# Redesigning a minibinder for a Nonomuraea peptidase inhibitor

The target is a peptidase inhibitor of family I36 from Nonomuraea.

Target sequence: MPAPAWAAEHDGWCTYAELCVFEHENQVGGRHDYYNEDDSYDNDYLYYFWGSSPVISGTPVNDMTSSLSNGDDRCKAVLREHSHGGGLGLIIPYDTSGSGYVVNDLVPYGMNDFFSSHRWQDCF

Starting binder: RRRRRRRLSPEDRELLRRIRERLRRRRGFPDFDEEDEDKYPIYLVPEYDEDGTEVTVPFRAKDGNSLWIVFSLKDLQ

Computed backbone of the complex, before any changes:
Amino acid sequence: MPAPAWAAEHDGWCTYAELCVFEHENQVGGRHDYYNEDDSYDNDYLYYFWGSSPVISGTPVNDMTSSLSNGDDRCKAVLREHSHGGGLGLIIPYDTSGSGYVVNDLVPYGMNDFFSSHRWQDCF
Amino acid sequence: RRRRRRRLSPEDRELLRRIRERLRRRRGFPDFDEEDEDKYPIYLVPEYDEDGTEVTVPFRAKDGNSLWIVFSLKDLQ
Repeated sequence: MPAPAWAAEHDGWCTYAELCVFEHENQVGGRHDYYNEDDSYDNDYLYYFWGSSPVISGTPVNDMTSSLSNGDDRCKAVLREHSHGGGLGLIIPYDTSGSGYVVNDLVPYGMNDFFSSHRWQDCF
Repeated sequence: RRRRRRRLSPEDRELLRRIRERLRRRRGFPDFDEEDEDKYPIYLVPEYDEDGTEVTVPFRAKDGNSLWIVFSLKDLQ
């Protein structure tokens, strides 16, 4: 199902109601924005900013995430080790204020450069 | 002073043991000694999904933050 126009996913902008994953800690580097669930990060590519605009690259998102932001205010994001929701996973809360829940460093959870898919869960 | 202990079934204890063993193999995951269970954040009772295919446990990272980890039971086979 296509995202609503206000949630413009897969464009390199991390906006309201999106999960964003980032190449480096502290939300730095290449990124990818998701409104819908995604079964396989290896067919999604990182966006890098060229000046003020994000430009898609040839670098897959798969196994590249070091930080993330759950910008949804109703659903938890569950990121998983394997494509199609398998393996070990991490459950990211939502923030009802809409400011987003941020994990700036996945190393303490043992899940840096680890994720290949995500789903939404426990939606309010 | 009373210790904060959780009541776990024998099945829960075995599951947690398997999960801990699996997690110890991962780089960056906390290494904890069984003797230190009272000093180290201990998982509460595991929560199973309705289908019995996944389990979630709370996890305290080395930086003191806590999140929930989900584990597929098929990965223990």

All structures and binding outcomes here are computational predictions, and none has been measured.

## The binder's two strands

Binder Thr56, in the first strand, only grazes target Ile91. Is the T56S mutant predicted to bind better than the starting design?

Result: Yes, it is the better predicted binder, and becomes the best design so far. Serine lacks threonine's methyl group but grazes Ile91 just the same, so the contacts leave the gain unexplained.

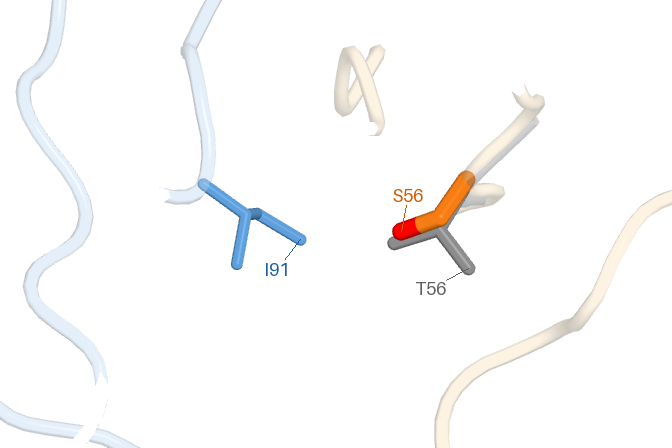
T56S beside target Ile91, with the old side chain gray, the new one orange and target residues blue. The close-ups each come from a single predicted structure, whose polar contacts are dashed; a bond that most other predictions lack is treated as absent in the text.

Loop residue Asp63 brushes target Pro108, and Asn65, in the second strand, brushes target Tyr109. Does D63N/N65Q loosen the modelled hold?

Result: No, the predicted hold becomes firmer, and both substitutions stay. Asn63 makes only light contact, while Gln65 hydrogen-bonds to target Tyr101, Tyr109 and the Val102 backbone. Glutamine's longer reach may help, though the two changes are not tested apart.

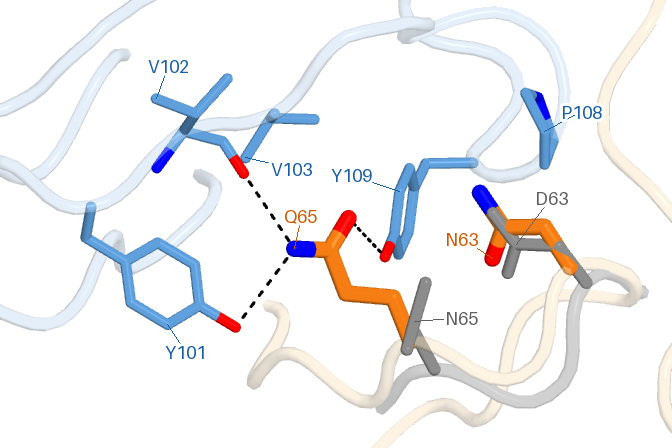
D63N/N65Q with target Tyr101, Val102, Pro108 and Tyr109.

Helix residue Arg22 hardly reaches target Glu81, loop residue Val45 has no steady contact, and second-strand Phe71 rests on target Leu88. Does R22E/V45P/F71L reduce predicted binding?

Result: No, it increases it, and all three are carried forward. Glu22 and Pro45 make no lasting contact. Leu71 stays on Leu88, joined by binder Leu23 and Phe29. The smaller side chain may let this hydrophobic cluster settle, but the credit cannot be assigned.

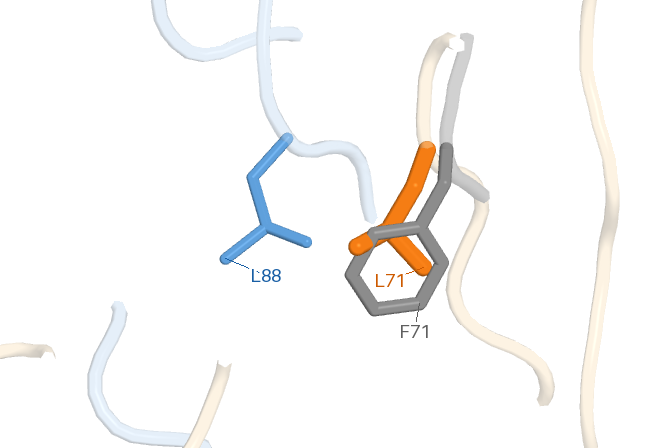
F71L against target Leu88.

## Around target Arg80 and the second strand

Loop residue Arg4 has no steady contact, and first-strand Glu54 forms a salt bridge with target Arg80. Second-strand Val70 lies against target Arg80, Gly89 and Ile91, pairing backbones with Gly89. Is R4L/E54D/V70I predicted to bind more tightly or more loosely than the best design so far?

Result: More loosely, in the model, so it is dropped. Leu4 makes no steady contact, Asp54 bridges target Arg80 and Arg119, and Ile70 keeps valine's partners. Binder Leu23, Phe29 and Pro30 each lose some packing, with no obvious culprit.

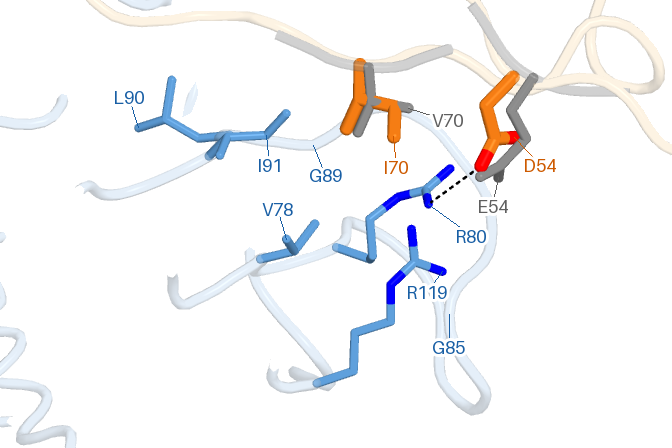
E54D and V70I with target Arg80, Gly89, Ile91 and Arg119.

Asn63 now leans on target Pro108, while second-strand Leu67 nestles among target Leu90, Pro93, Tyr101 and Tyr109. What does N63W/L67A do to predicted binding?

Result: It impairs it severely, and the mutant is discarded. No reliable bound arrangement emerges, so new contacts cannot be read. Alanine probably leaves a hydrophobic hollow unfilled, although bulky tryptophan could also be disruptive.

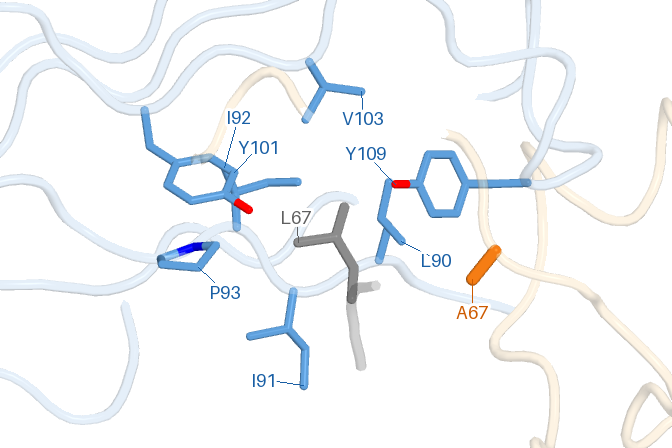
L67A laid onto the earlier design's pose, among target Leu90, Pro93, Tyr101 and Tyr109.

Glu54 pairs its charge with target Arg80. Is E54D alone tolerated without loss of predicted affinity?

Result: Yes, predicted affinity is about unchanged, and Glu54 stays. The shorter aspartate keeps the salt bridge, suggesting that either acid can reach this flexible arginine.

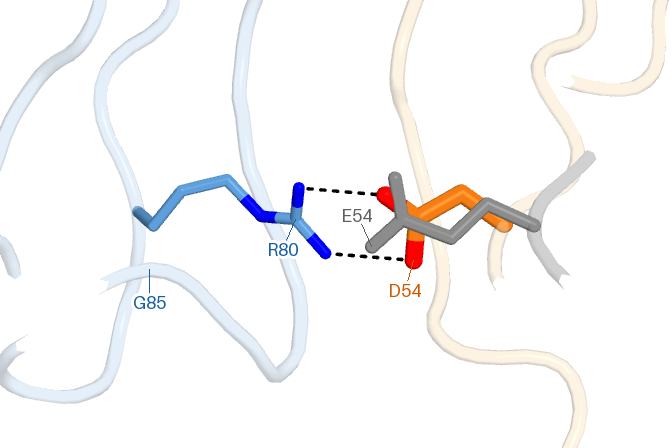
E54D near target Arg80 and Gly85.

First-strand Ala61 sits against target Pro108 and Tyr109, and Gln65 hydrogen-bonds to target Tyr101, Val102 and Tyr109. Is A61V/Q65G a better predicted binder than the best design so far?

Result: No, it is predicted to be poorer and is set aside. Val61 keeps only Tyr109, Gly65 loses the hydrogen bonds, and binder Leu67 leaves target Pro93. Valine may crowd the site, or glycine may make the strand too flexible.

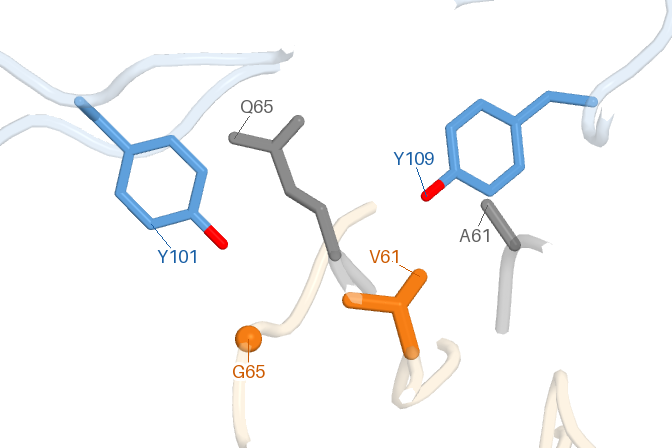
A61V/Q65G with target Tyr101 and Tyr109, the old binder laid onto the new pose.

In the second strand, Ile69 contacts target Met111 and Leu71 contacts target Leu88. Does I69T/L71M weaken the modelled hold?

Result: Yes, the predicted hold is greatly reduced, and neither substitution is kept. Both positions retain their partners, but binder Leu23 loses target Leu88, and binder Phe29 loses target Tyr109 and Gly110. A polar threonine in this greasy patch may unsettle its neighbours, though methionine could contribute.

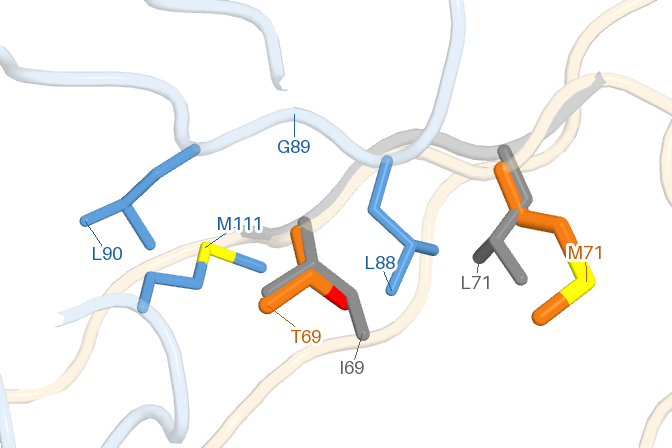
I69T/L71M with target Leu88, Leu90 and Met111.

Val70 touches target Arg80, Gly89 and Ile91. Does V70I on its own reduce predicted binding?

Result: No, predicted binding holds level, and Val70 remains for now. Isoleucine keeps the same contacts and backbone pairing, so there seems to be room for its extra carbon. The earlier R4L/E54D/V70I loss therefore probably reflects R4L or the combination.

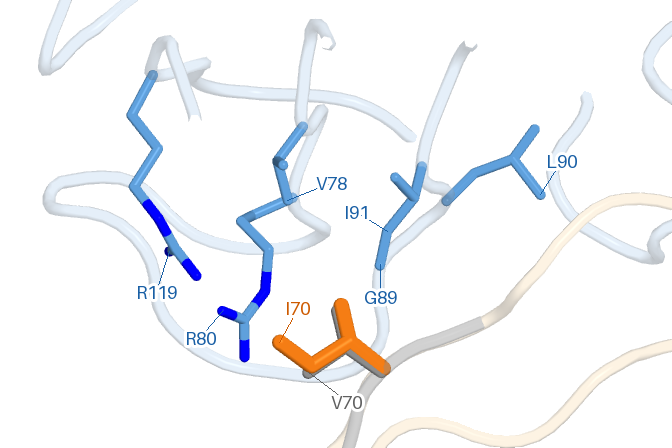
V70I with target Arg80, Gly89 and Ile91.

## The binder's loops and their neighbours

Loop residues Arg27 and Leu44 have no steady contact with the target. Is R27P/L44G expected to bind more tightly or more loosely?

Result: More tightly, by prediction, making it the best design so far. Neither new residue settles on the target, and binder Pro30 loses target Tyr109. Proline restricts a backbone and glycine frees it, so loop shape may matter, but the contacts offer no explanation.

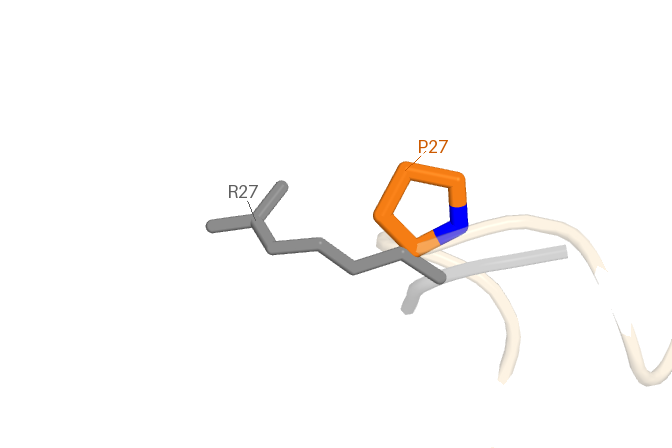
R27P, with no target residue close enough to be drawn.

Loop residue Arg26 forms a salt bridge with target Glu81 and lies on target Leu88. Thr53, also in a loop, has no steady partner, and first-strand Phe59 touches target Tyr109. How does R26Y/T53S/F59V affect predicted binding?

Result: It has no clear predicted effect and is not adopted. Tyr26 hydrogen-bonds to Glu81 and packs against Leu88 and target Phe114. Ser53 remains unengaged, and Val59 still meets Tyr109. Neither the charge at 26 nor the ring at 59 appears essential.

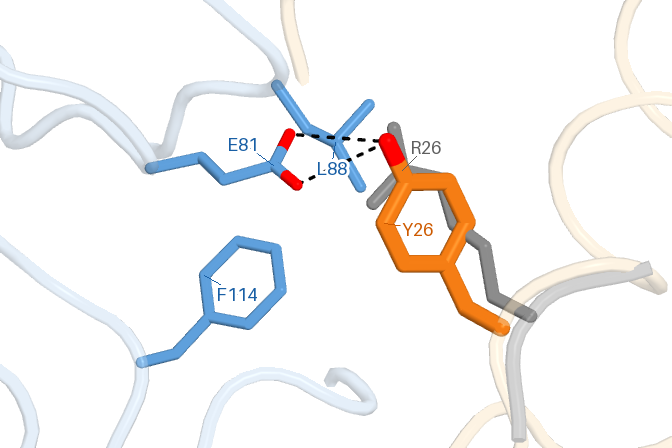
R26Y with target Glu81, Leu88 and Phe114.

Loop residues Pro41 and Tyr48 make no lasting target contact, while Val70 lies on target Arg80, Gly89 and Ile91. Is P41G/Y48I/V70I tolerated without loss of predicted affinity?

Result: Yes, predicted affinity even improves, and all three are kept. Gly41 and Ile48 stay unengaged, and Ile70 keeps valine's contacts. Binder Ser72 gains a hydrogen bond to Arg80, while binder Gln65 loses its bond to target Tyr101. Since V70I alone was neutral, the loop substitutions probably contribute indirectly.

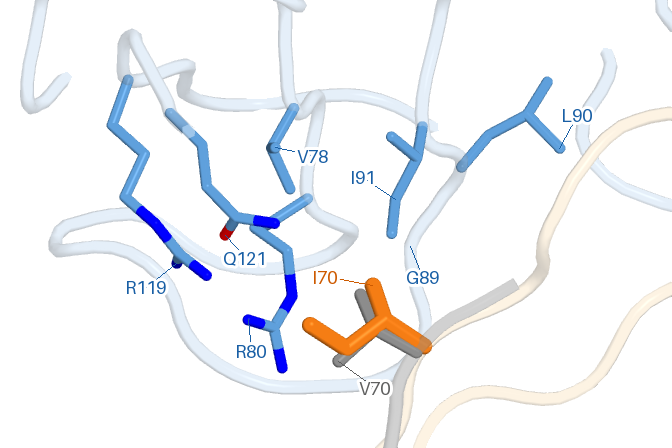
V70I with target Val78, Arg80, Gly89 and Ile91.

## Across the face from target Arg80 to Tyr109

Glu54 now bridges target Arg80 and Arg119, and Gln65 hydrogen-bonds to target Val102 and Tyr109. Is E54Y/Q65M a better predicted binder than the best design so far?

Result: No, the two are predicted to be on par, so nothing changes. Tyr54 lies against Arg80 and hydrogen-bonds to Arg119. Met65 packs against target Tyr101 and keeps a backbone hydrogen bond to Tyr109. New packing may make up for the lost polar interactions.

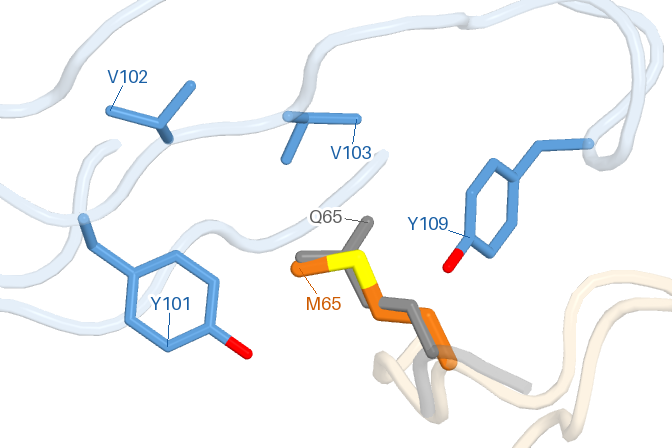
Q65M with target Tyr101, Val102, Val103 and Tyr109.

Leu67 touches target Leu90, Pro93, Tyr101 and Tyr109, while Ile70 touches target Arg80, Gly89 and Ile91. Does L67Y/I70L loosen the modelled hold?

Result: Yes, the predicted hold is reduced, and the mutant is dropped. Tyr67 loses Pro93 and Tyr101, Leu70 loses Ile91, and binder Phe29 and Phe59 come off Tyr109. A rigid ring may fit poorly where leucine sat, though the second substitution clouds the comparison.

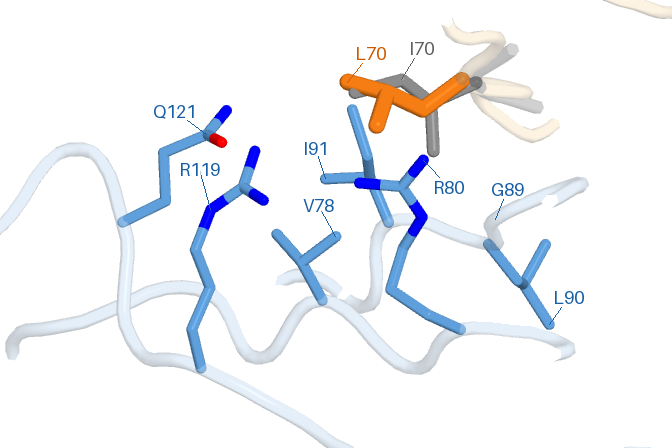
I70L with target Arg80, Gly89 and Ile91.

Arg26 engages target Glu81 and Leu88, and second-strand Ser66 skims target Tyr101 and Tyr109. Does R26Q/S66D reduce predicted binding?

Result: No, predicted binding holds, but without a gain the mutant is not kept. Gln26 gives up the salt bridge yet stays on Leu88, and Asp66 remains peripheral. Packing at 26 may matter more than charge.

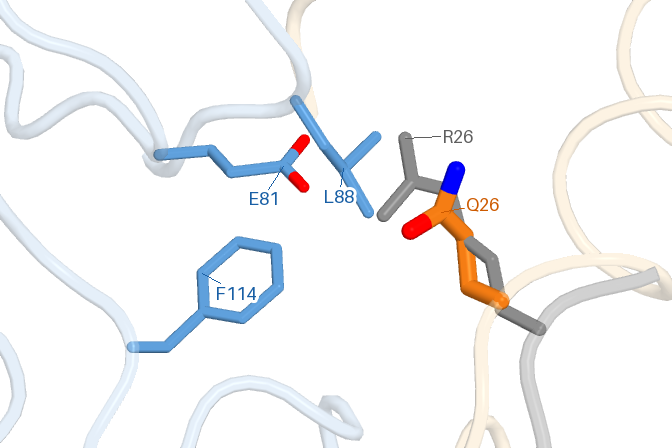
R26Q with target Glu81, Leu88 and Phe114.

Phe59 rests against target Tyr109. Is F59L predicted to bind more tightly or more loosely?

Result: Neither; it is predicted to bind about as well, and Phe59 stays. Leucine keeps the contact, and binder Gln65 regains its hydrogen bond to target Tyr101. A nonaromatic hydrophobic side chain seems sufficient at 59.

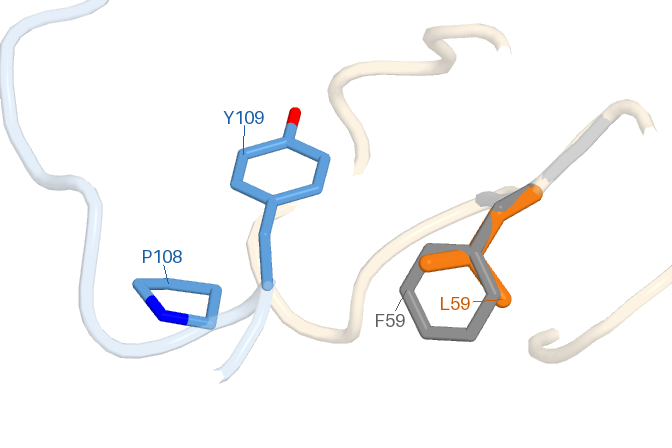
F59L beside target Pro108 and Tyr109.

In the loops, Arg26 contacts target Glu81 and Leu88, Phe29 lies on target Tyr109, and Lys62 grazes target Pro108. What does R26A/F29T/K62L do to predicted binding?

Result: It impairs it, and none of the three is kept. Ala26 only brushes Leu88, Thr29 merely skims target Gly110, and Leu62 stays marginal. Binder Pro30 also loses Pro108. Shrinking two side chains probably strips useful packing from this loop.

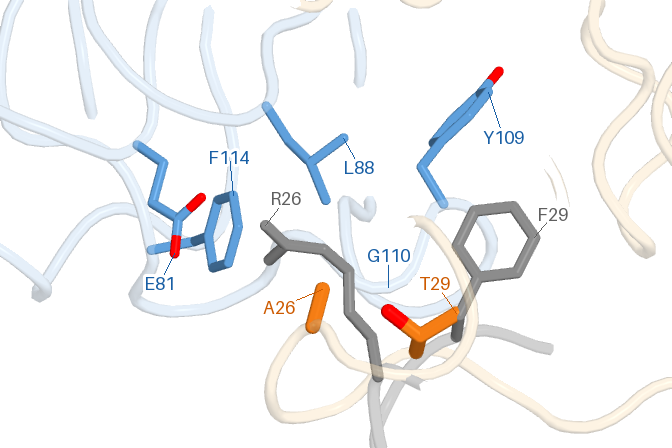
R26A and F29T with target Glu81, Leu88, Tyr109 and Gly110.

Phe29 and Phe59 both touch target Tyr109, and Glu54 bridges target Arg80 and Arg119. Is F29N/E54K/F59M tolerated without loss of predicted affinity?

Result: No, predicted affinity is lost, and the mutant is set aside. Met59 keeps Tyr109, but Asn29 leaves it, and Lys54 forfeits both salt bridges. Removing the ring at 29 and placing a positive charge beside two arginines are both plausible causes.

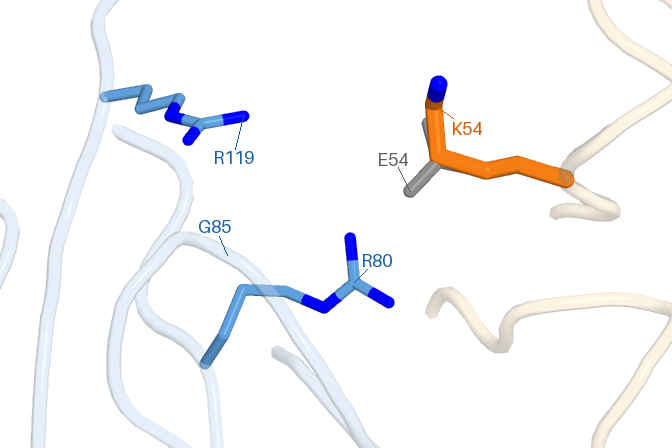
E54K near target Arg80 and Arg119.

Loop residue Ile48 has no steady partner, while Ile70 sits on target Arg80, Gly89 and Ile91. Is I48F/I70L a better predicted binder than the best design so far?

Result: No, they are on par in the predictions, and neither substitution is adopted. Phe48 stays unengaged, and Leu70 keeps isoleucine's contacts and backbone pairing. This tolerance points toward tyrosine as the likelier problem in L67Y/I70L.

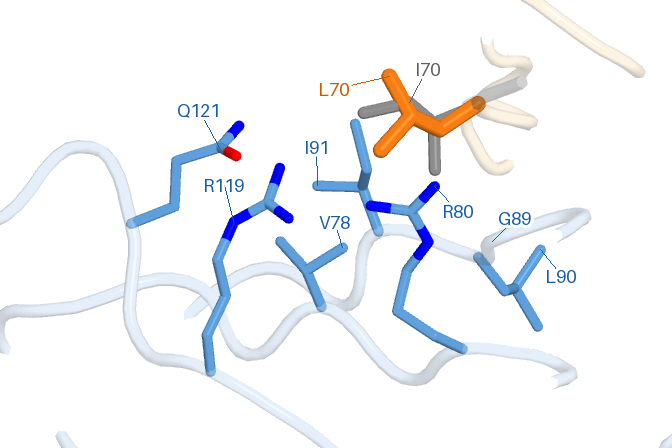
I70L with target Arg80, Gly89, Ile91 and Arg119.

## What this target wants from a binder

The best design overall carries R22E/R27P/P41G/L44G/V45P/Y48I/T56S/D63N/N65Q/V70I/F71L. It is predicted to bind far better than the starting design, with a confidently modelled interface.

Final binder: RRRRRRRLSPEDRELLRRIREELRRRPGFPDFDEEDEDKYGIYGPPEIDEDGTEVSVPFRAKNGQSLWIILSLKDLQ

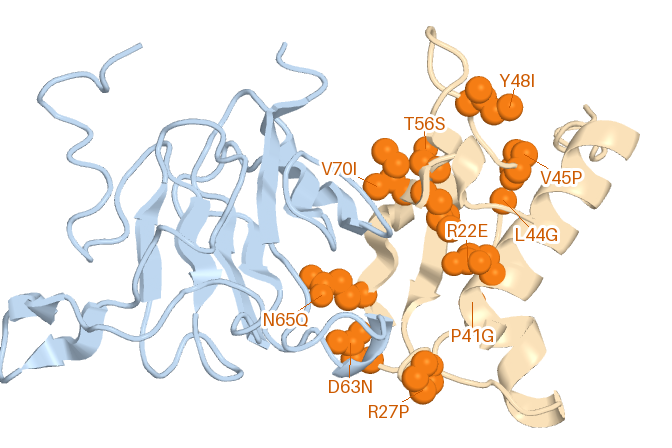
The final complex, with the target pale blue, the binder pale orange and side chains that differ from the start as orange spheres.

The predictions favor a largely hydrophobic second strand, with binder Trp68 and Ile70 pairing backbones with target Ile91 and Gly89. They favor leucine at 67 among target Leu90, Pro93, Tyr101 and Tyr109, isoleucine at 69 against target Met111, and leucine at 71 on target Leu88. Position 70 accepts valine, isoleucine or leucine.

Around target Pro108 and Tyr109, the favored binder has phenylalanine at 29, a hydrophobic residue at 59, a small alanine at 61, and a long side chain such as glutamine at 65. Position 26 seems to need enough length to pack on target Leu88, as arginine, glutamine and tyrosine do. Position 54 suits an acid facing target Arg80 and Arg119, though tyrosine appears tolerated. Several gains involve loop positions without steady target contact, and these remain unexplained.

The predictions argue against alanine or tyrosine at 67, threonine at 69, small polar residues at 29, alanine at 26, lysine at 54 and glycine at 65. Each appears only alongside other substitutions, so these warnings are inferences.